# Tuning a nanobody against a cyclophilin-like fold protein

Target, a cyclophilin-like fold protein from Bacillota (possibly one domain of it): MLPMTLNMQELNGNEKYHYFDSPLPTNPSRPSGIHTGDLMLYGNNCLVLFYEDFATSYSYTPIGRLDNPAGLERVLGAGDVRVTFSDGTGGT

Starting nanobody, numbered sequentially rather than by an antibody scheme: EVQLVESGGGLVQAGGSLRLSCAASGSISSIFVMGWYRQAPGKQRVVVASIYMFGVTTYSNSVKGRFTISRDNAKNTVYLQMNSLKPEDTAVYYCWLKGLMGGEYWGQGTQVTVSS

The two are predicted to dock like this:
Amino acid sequence: MLPMTLNMQELNGNEKYHYFDSPLPTNPSRPSGIHTGDLMLYGNNCLVLFYEDFATSYSYTPIGRLDNPAGLERVLGAGDVRVTFSDGTGGT
Amino acid sequence: EVQLVESGGGLVQAGGSLRLSCAASGSISSIFVMGWYRQAPGKQRVVVASIYMFGVTTYSNSVKGRFTISRDNAKNTVYLQMNSLKPEDTAVYYCWLKGLMGGEYWGQGTQVTVSS
Repeated sequence: MLPMTLNMQELNGNEKYHYFDSPLPTNPSRPSGIHTGDLMLYGNNCLVLFYEDFATSYSYTPIGRLDNPAGLERVLGAGDVRVTFSDGTGGT
Repeated sequence: EVQLVESGGGLVQAGGSLRLSCAASGSISSIFVMGWYRQAPGKQRVVVASIYMFGVTTYSNSVKGRFTISRDNAKNTVYLQMNSLKPEDTAVYYCWLKGLMGGEYWGQGTQVTVSS
């Protein structure tokens, strides 16, 4: 079953997202900044993978962070993408 | 199919401690998050603590500082260390698991009773 692949949709030119079908546990806080490779939960069911660095006023539940995130935007490409998760790393 | 088996519940005096265990078995794919919910008599089932696949934990405000969730990946087991227990913590505690692809699984529950 690993690696597992998740379809993720493009948003705002800085993130890919996936909605789960039921609520997940949350602990939202406003991050000091978004970094490429951050995995966060927006609301209670939206997993977000960020591929740009930027400031935000929104609150997220941190889920994790990709190791070596350099070049992530190029690897993910434009538009919707399939992301494969394995042993704490993501990809296309 | 995934099966979740809880253990460690029981009767304890206020101020005491208990450690709950939940072992996951069966056709386990990628586990996204595991955790504990509880349901007191006449109340809705509510989240207590969770641990995500990369190790990030969440706690409800009522247990923060007193309870600790942890995971042993080699055994597919999560633990809930409950310290400084209060009568308000009395409930049936349910182990819970959400898979990355959306599957959701619940244990049968274990009773925790905290006497004053």

All structures and binding outcomes here are computed predictions, and experiments could tell a different story.

## Design 1: Val56Ile+Trp96Phe

Q: Would swapping the baseline, our starting nanobody, for Val56Ile+Trp96Phe improve predicted binding?

A: No, a setback. In the baseline, the binder's Val56 (CDR2) rests against target Pro62 and Ile63, and its Trp96 (CDR3) against target Pro25. Both replacements stay hydrophobic, so size or shape may matter, but the variant has no reliable pose to check.

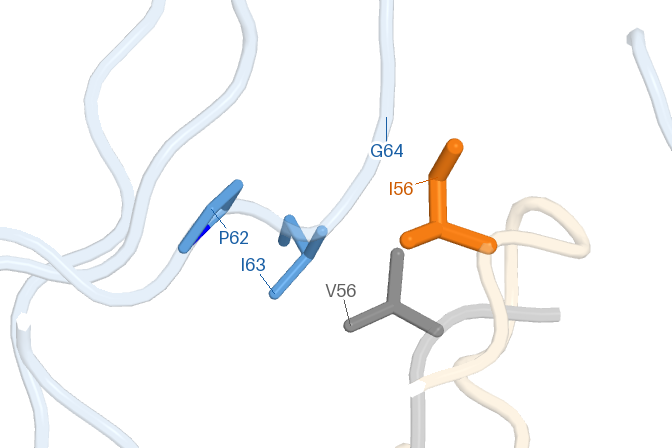
Val56Ile beside target Pro62, Ile63 and Gly64, with the old side chain gray, the new one orange and target residues blue. Here and below, any dashes link polar atoms that lie close in one sampled model; some don't hold up in repeat predictions, and the text doesn't count them.

## Design 2: Phe54Leu+Val56Tyr

Q: If we make Phe54Leu+Val56Tyr, do we lose predicted affinity?

A: Yes, it falls. Before the change, these CDR2 residues cover neighboring strand surfaces: Phe54 meets target Leu39 and Gly64, and Val56 meets Pro62 and Ile63. Shrinking one while enlarging the other may spoil the fit, though the new placement is uncertain.

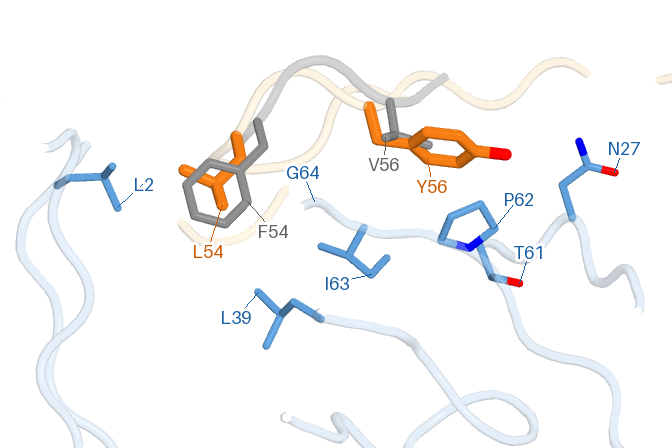
Phe54Leu+Val56Tyr near target Leu39, Pro62, Ile63 and Gly64.

## Design 3: Phe54Ser+Lys98Asp

Q: Is Phe54Ser+Lys98Asp harmful or helpful to predicted binding?

A: Harmful, apparently. The binder's Lys98 (CDR3) forms a salt bridge with target Asp21, hydrogen-bonds to Ser22 and touches Leu24. Aspartate could repel Asp21, while serine at 54 gives up a hydrophobic ring. No dependable pose emerges to separate these possibilities.

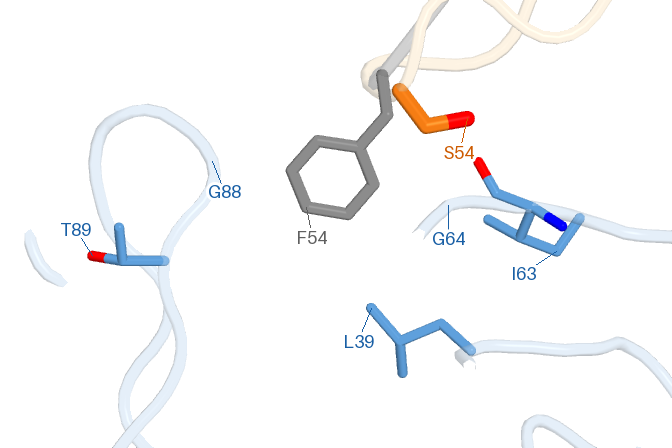
Phe54Ser, overlaid on the baseline pose, near target Leu39, Ile63 and Gly64.

## Design 4: Met53Val+Lys98Phe

Q: Is Met53Val+Lys98Phe a predicted upgrade?

A: Yes, an upgrade, and it becomes the baseline. In CDR2, Met53 has no consistent contact, whereas Val53 reaches target Met1 and Leu2. Phe98 gives up lysine's salt bridge and hydrogen bond to lie against target Phe20, Ser22 and Leu24. Binder Ile31 also gains target Met1, amid other contact shifts. Extra nonpolar packing plausibly outweighs the lost polar bonds, though the credit could belong to either mutation.

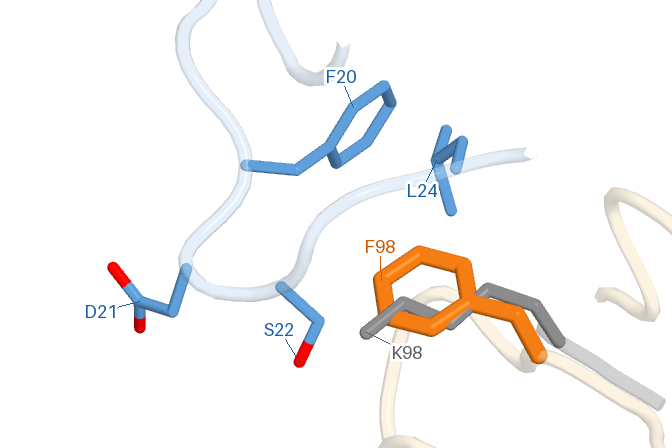
Lys98Phe among target Phe20, Asp21, Ser22 and Leu24.

## Design 5: Phe32Trp+Phe54Ile+Leu100Phe

Q: How should Phe32Trp+Phe54Ile+Leu100Phe rank against the baseline in predicted binding?

A: Far below it. Binder Phe32 (CDR1) and Leu100 (CDR3) both touch target Met4 and Phe20, so enlarging both may crowd that patch. Phe54, now spanning target Leu2, Met4, Leu39, Ile63 and Phe85, loses its ring too. The model cannot place the variant with confidence.

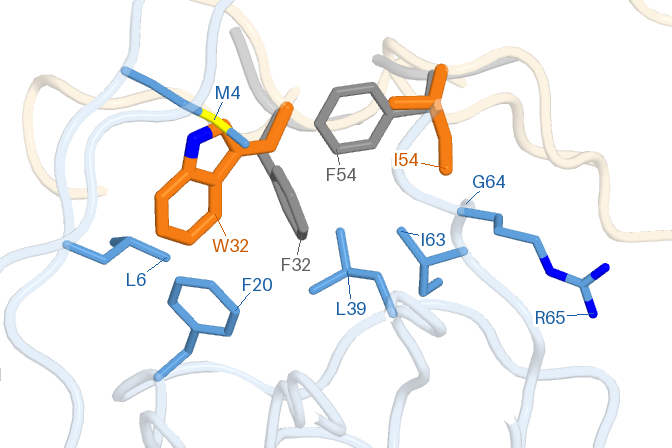
Phe54Ile and Phe32Trp, overlaid on the baseline pose, near target Met4, Phe20, Leu39 and Ile63.

## Design 6: Ile31Leu+Phe98Ala

Q: Might Ile31Leu+Phe98Ala be expected to bind more poorly?

A: Yes, much poorer binding is expected. Alanine removes the ring that covers target Phe20, Ser22 and Leu24, while leucine reshapes the CDR1 side chain touching target Met1. The missing ring seems the likelier cause, but neither a trustworthy pose nor a single mutant confirms it.

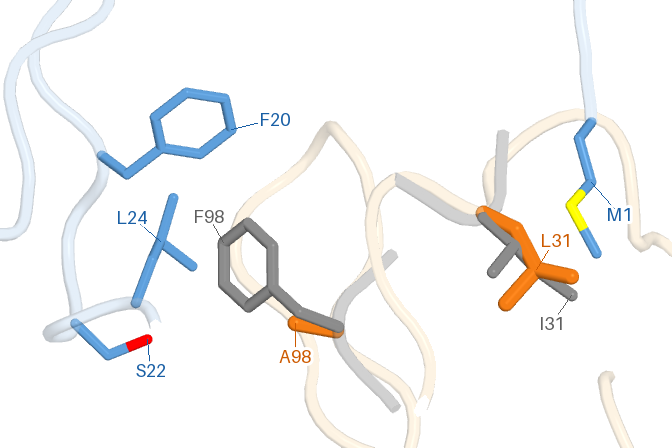
Phe98Ala and Ile31Leu with target Met1, Phe20, Ser22 and Leu24.

## Design 7: Ser30Tyr+Val53Ile

Q: Would replacing the baseline with Ser30Tyr+Val53Ile improve predicted binding?

A: No, a setback. In CDR1, Ser30 only grazes the target's N-terminus, while Tyr30 lies along Met1 through Met4. However, Ile53 keeps only target Leu2, binder Ile31 loses Met1, and binder Phe54 loses Leu2 and Met4. The added bulk may gain contacts at its neighbors' expense.

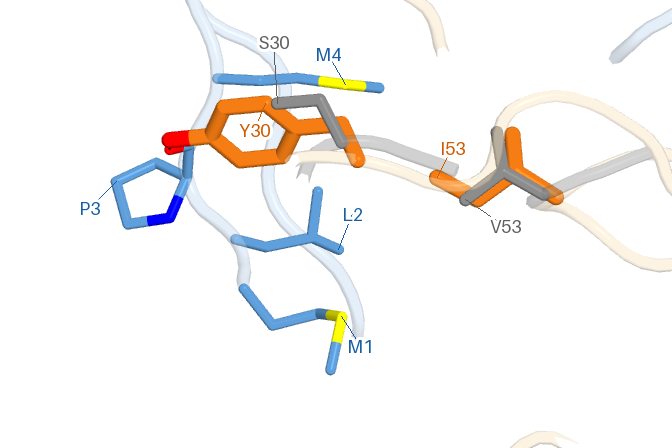
Ser30Tyr+Val53Ile beside target Met1, Leu2, Pro3 and Met4.

## Design 8: Phe32Tyr+Tyr52Glu

Q: Does Phe32Tyr+Tyr52Glu cost us predicted affinity?

A: Yes, it falls sharply. Binder Tyr52 (CDR2) sits against target Leu24 and Ile63 and hydrogen-bonds to the Pro25 backbone. Glutamate would bring a charge to this greasy spot, and Tyr32 a hydroxyl among target Met4, Phe20, Leu24 and Leu47. Both could be costly to bury, although the pose is unresolved.

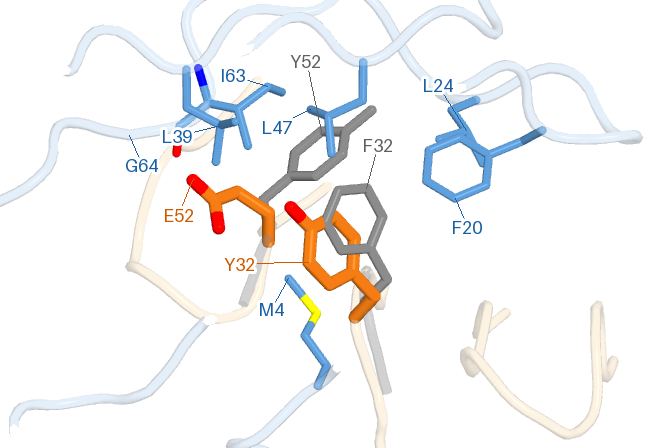
Phe32Tyr+Tyr52Glu, overlaid on the baseline pose, near target Met4, Phe20, Leu24, Leu47 and Ile63.

## Design 9: Phe32Val+Tyr52Trp

Q: Is Phe32Val+Tyr52Trp predicted to harm or help?

A: It harms, apparently. Val32 keeps only target Phe20 from phenylalanine's patch. Trp52 adds target Leu41 but loses the Pro25 hydrogen bond, and binder Val56 and Thr58 let go of target Pro62 and Asn27, respectively. The larger ring does not seem to repay these losses.

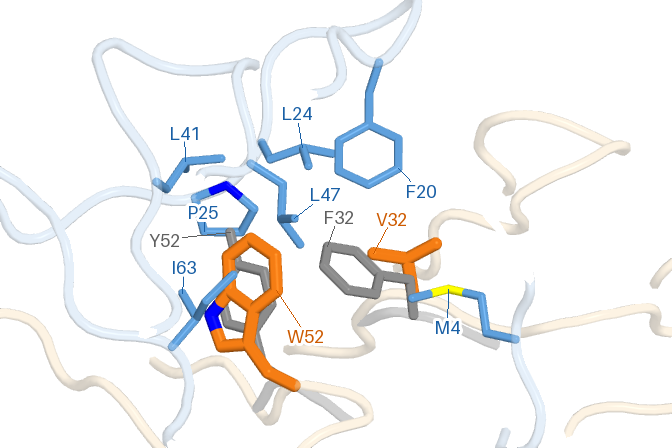
Tyr52Trp and Phe32Val with target Phe20, Leu24, Pro25, Leu41 and Ile63.

## Design 10: Phe32Leu+Tyr52Asp+Leu100Ser

Q: Is Phe32Leu+Tyr52Asp+Leu100Ser an upgrade in predicted binding?

A: No, a major downgrade, with no credible pose. Leu32 stays hydrophobic, but Asp52 replaces the hydrogen-bonding ring with a short acid. Ser100 strips away most of the side chain that meets target Met4, Leu6 and Phe20. The two polar replacements are the natural suspects.

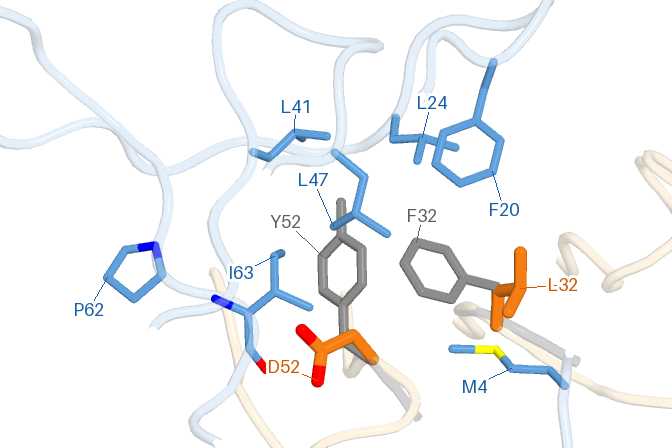
Phe32Leu and Tyr52Asp, overlaid on the baseline pose, near target Met4, Phe20, Leu24 and Ile63.

## Design 11: Ser50Trp+Tyr52Val+Thr58Ser

Q: Where should Ser50Trp+Tyr52Val+Thr58Ser rank in predicted binding?

A: Far below the baseline. These CDR2 positions line one target loop: Ser50 and Tyr52 at Pro25, and Thr58 at Thr26 and Asn27. Tryptophan may not fit, valine cannot supply tyrosine's hydrogen bond, and serine offers less surface. The pose is too uncertain to say which matters.

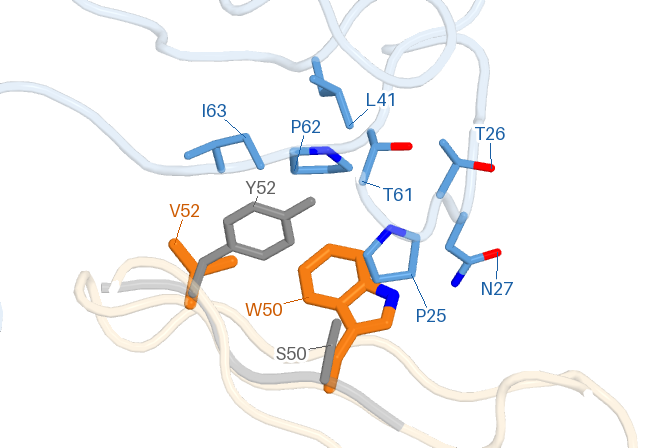
Ser50Trp and Tyr52Val near target Pro25, Thr26, Asn27 and Ile63.

## Design 12: Met34Arg+Leu100Val

Q: Should we expect Met34Arg+Leu100Val to bind more poorly?

A: No, it should bind better, and it becomes the baseline. Val100 retains leucine's contacts with target Met4, Leu6 and Phe20. Neither methionine nor arginine at 34 (CDR1) touches the target consistently. Binder Phe32 regains target Ile63 while binder Tyr52 loses Leu24, so the contacts do not clearly explain the gain.

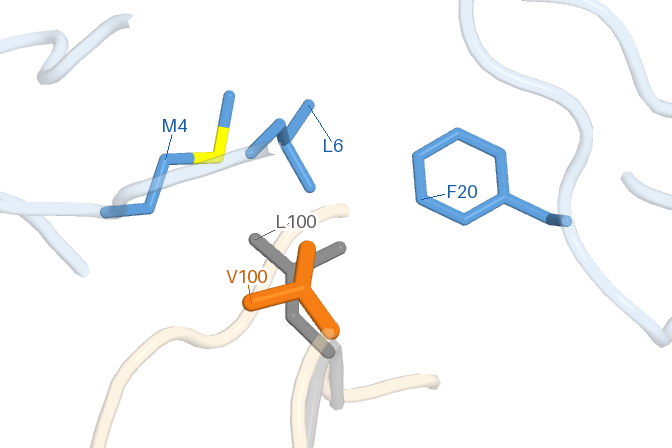
Leu100Val against target Met4, Leu6 and Phe20.

## Design 13: Ser30Leu+Ile31Trp

Q: Would trading the baseline for Ser30Leu+Ile31Trp improve predicted binding?

A: No, a large setback. Position 30 shifts its contact from target Met4 to Met1. Trp31 still touches Met1 but lacks Ile31's backbone hydrogen bond to it. Farther away, binder Val100 loses target Leu6 and Phe20, suggesting that a bulkier CDR1 unsettles the wider interface.

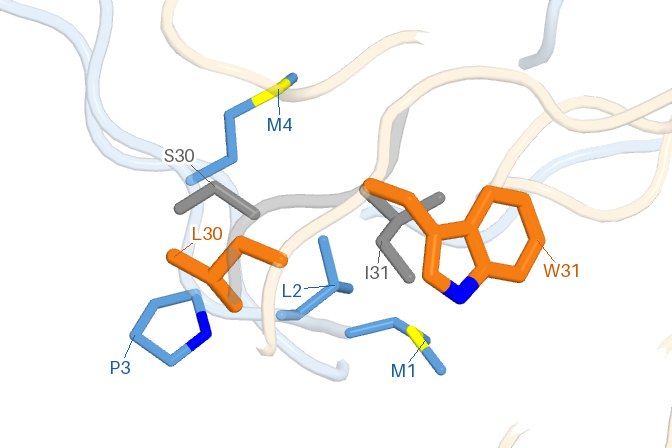
Ser30Leu+Ile31Trp beside target Met1, Leu2, Pro3 and Met4.

## Design 14: Tyr52Asn+Thr58Arg

Q: If we make Tyr52Asn+Thr58Arg, is predicted affinity lost?

A: Yes, a great deal. Asparagine is probably too short to reproduce Tyr52's contacts with target Pro25 and Ile63. Arginine puts a long, charged chain where Thr58 meets target Asn27. With no firm pose, either could be responsible.

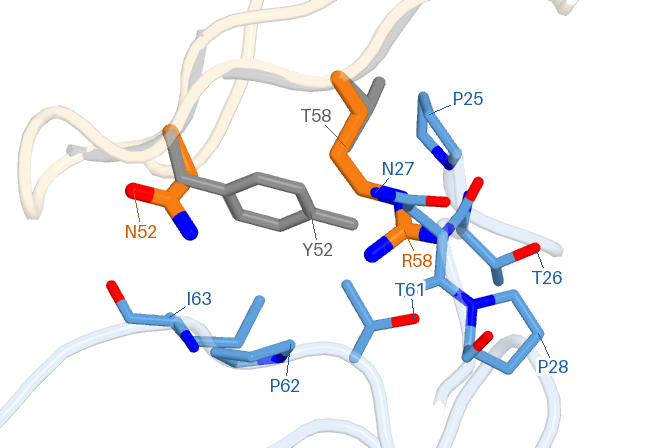
Thr58Arg and Tyr52Asn, overlaid on the baseline pose, near target Pro25, Asn27 and Ile63.

## Design 15: Phe32Leu+Tyr52Phe

Q: Is Phe32Leu+Tyr52Phe harmful or helpful in the model?

A: Harmful, apparently. Leu32 holds target Met4 and Phe20 but gives up Leu24, Leu47 and Ile63. Phe52 still meets target Ile63 but has no hydroxyl to bond with the Pro25 backbone. Binder Ser30 gains a backbone hydrogen bond to target Met1, seemingly too little to compensate.

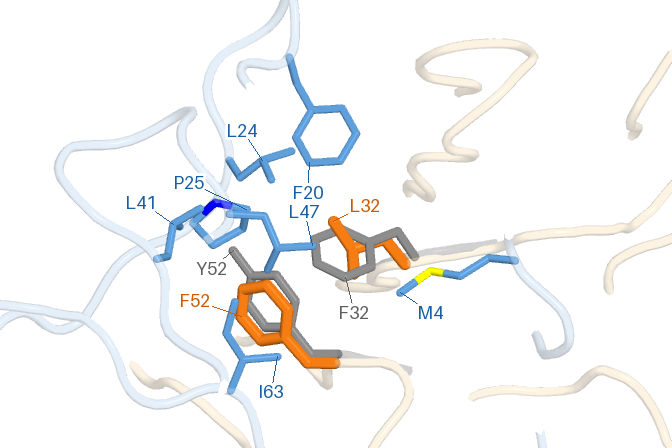
Phe32Leu+Tyr52Phe with target Met4, Phe20, Leu24, Pro25 and Ile63.

## Design 16: Ser30Gly+Phe32Leu+Thr58Ile

Q: Is Ser30Gly+Phe32Leu+Thr58Ile a predicted upgrade?

A: Yes, an upgrade, and it is carried forward. Gly30 trades serine's contact with target Met4 for backbone hydrogen bonds to Met1 and Pro3, perhaps because glycine allows a closer approach. Ile58 touches target Thr26 as well as Asn27, and binder Arg34 reaches Met1. Leu32 makes the same reduced contacts as in design 15, hinting that the lost Tyr52 hydroxyl mattered there, although no mutation is isolated.

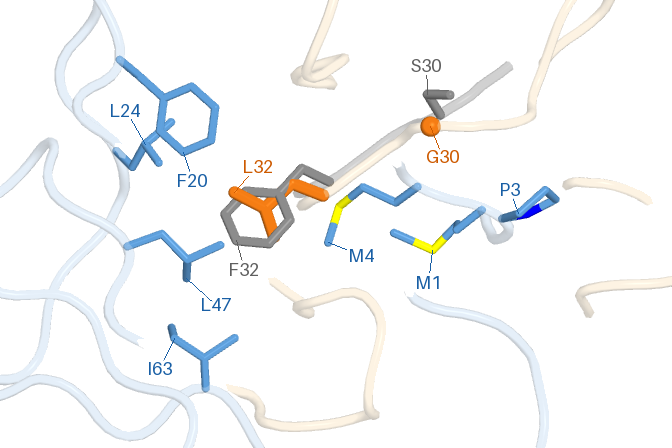
Phe32Leu and Ser30Gly with target Met1, Pro3, Met4 and Phe20.

## What this target wants from a binder

Design 16 is the best overall, with a confidently modelled interface and far better predicted binding than the start. It carries Ser30Gly+Phe32Leu+Met34Arg+Met53Val+Thr58Ile+Lys98Phe+Leu100Val.

Final sequence: EVQLVESGGGLVQAGGSLRLSCAASGSISGILVRGWYRQAPGKQRVVVASIYVFGVTIYSNSVKGRFTISRDNAKNTVYLQMNSLKPEDTAVYYCWLFGVMGGEYWGQGTQVTVSS

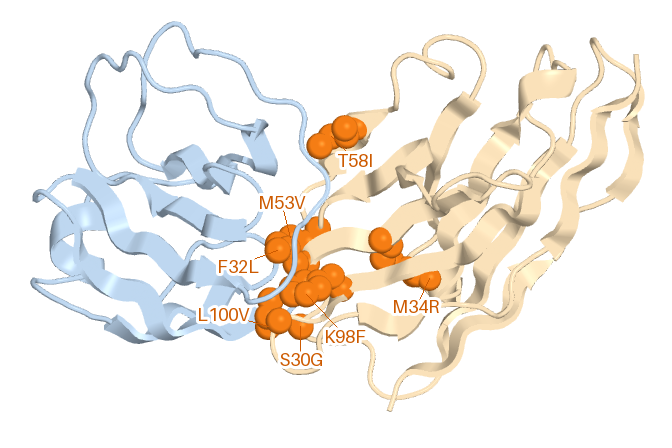
The final complex, with the target pale blue, the binder pale orange and side chains that differ from the start as orange spheres.

The predictions favor well-fitted hydrophobic side chains, backed by hydrogen bonds to the target's backbone. Around target Met4, Leu6 and Phe20, that means leucine or phenylalanine at binder position 32, a compact valine at 100 and phenylalanine at 98, even at the price of a salt bridge. At the target's N-terminus, they favor binder Gly30, Ile31 and Val53.

Along the target's Pro25 loop, they favor binder Tyr52 with its hydroxyl, alongside Ser50, Ile58 and Trp96. Binder Phe54 and Val56 cover the nearby strands at target Leu39, Phe85, Pro62 and Ile63.

The predictions argue against bulk at binder positions 30 and 31, polar replacements at 54 or 100, an acid or alanine at 98, and any tested substitute for Tyr52. Because every design combines mutations, these preferences are inferences from groups of changes.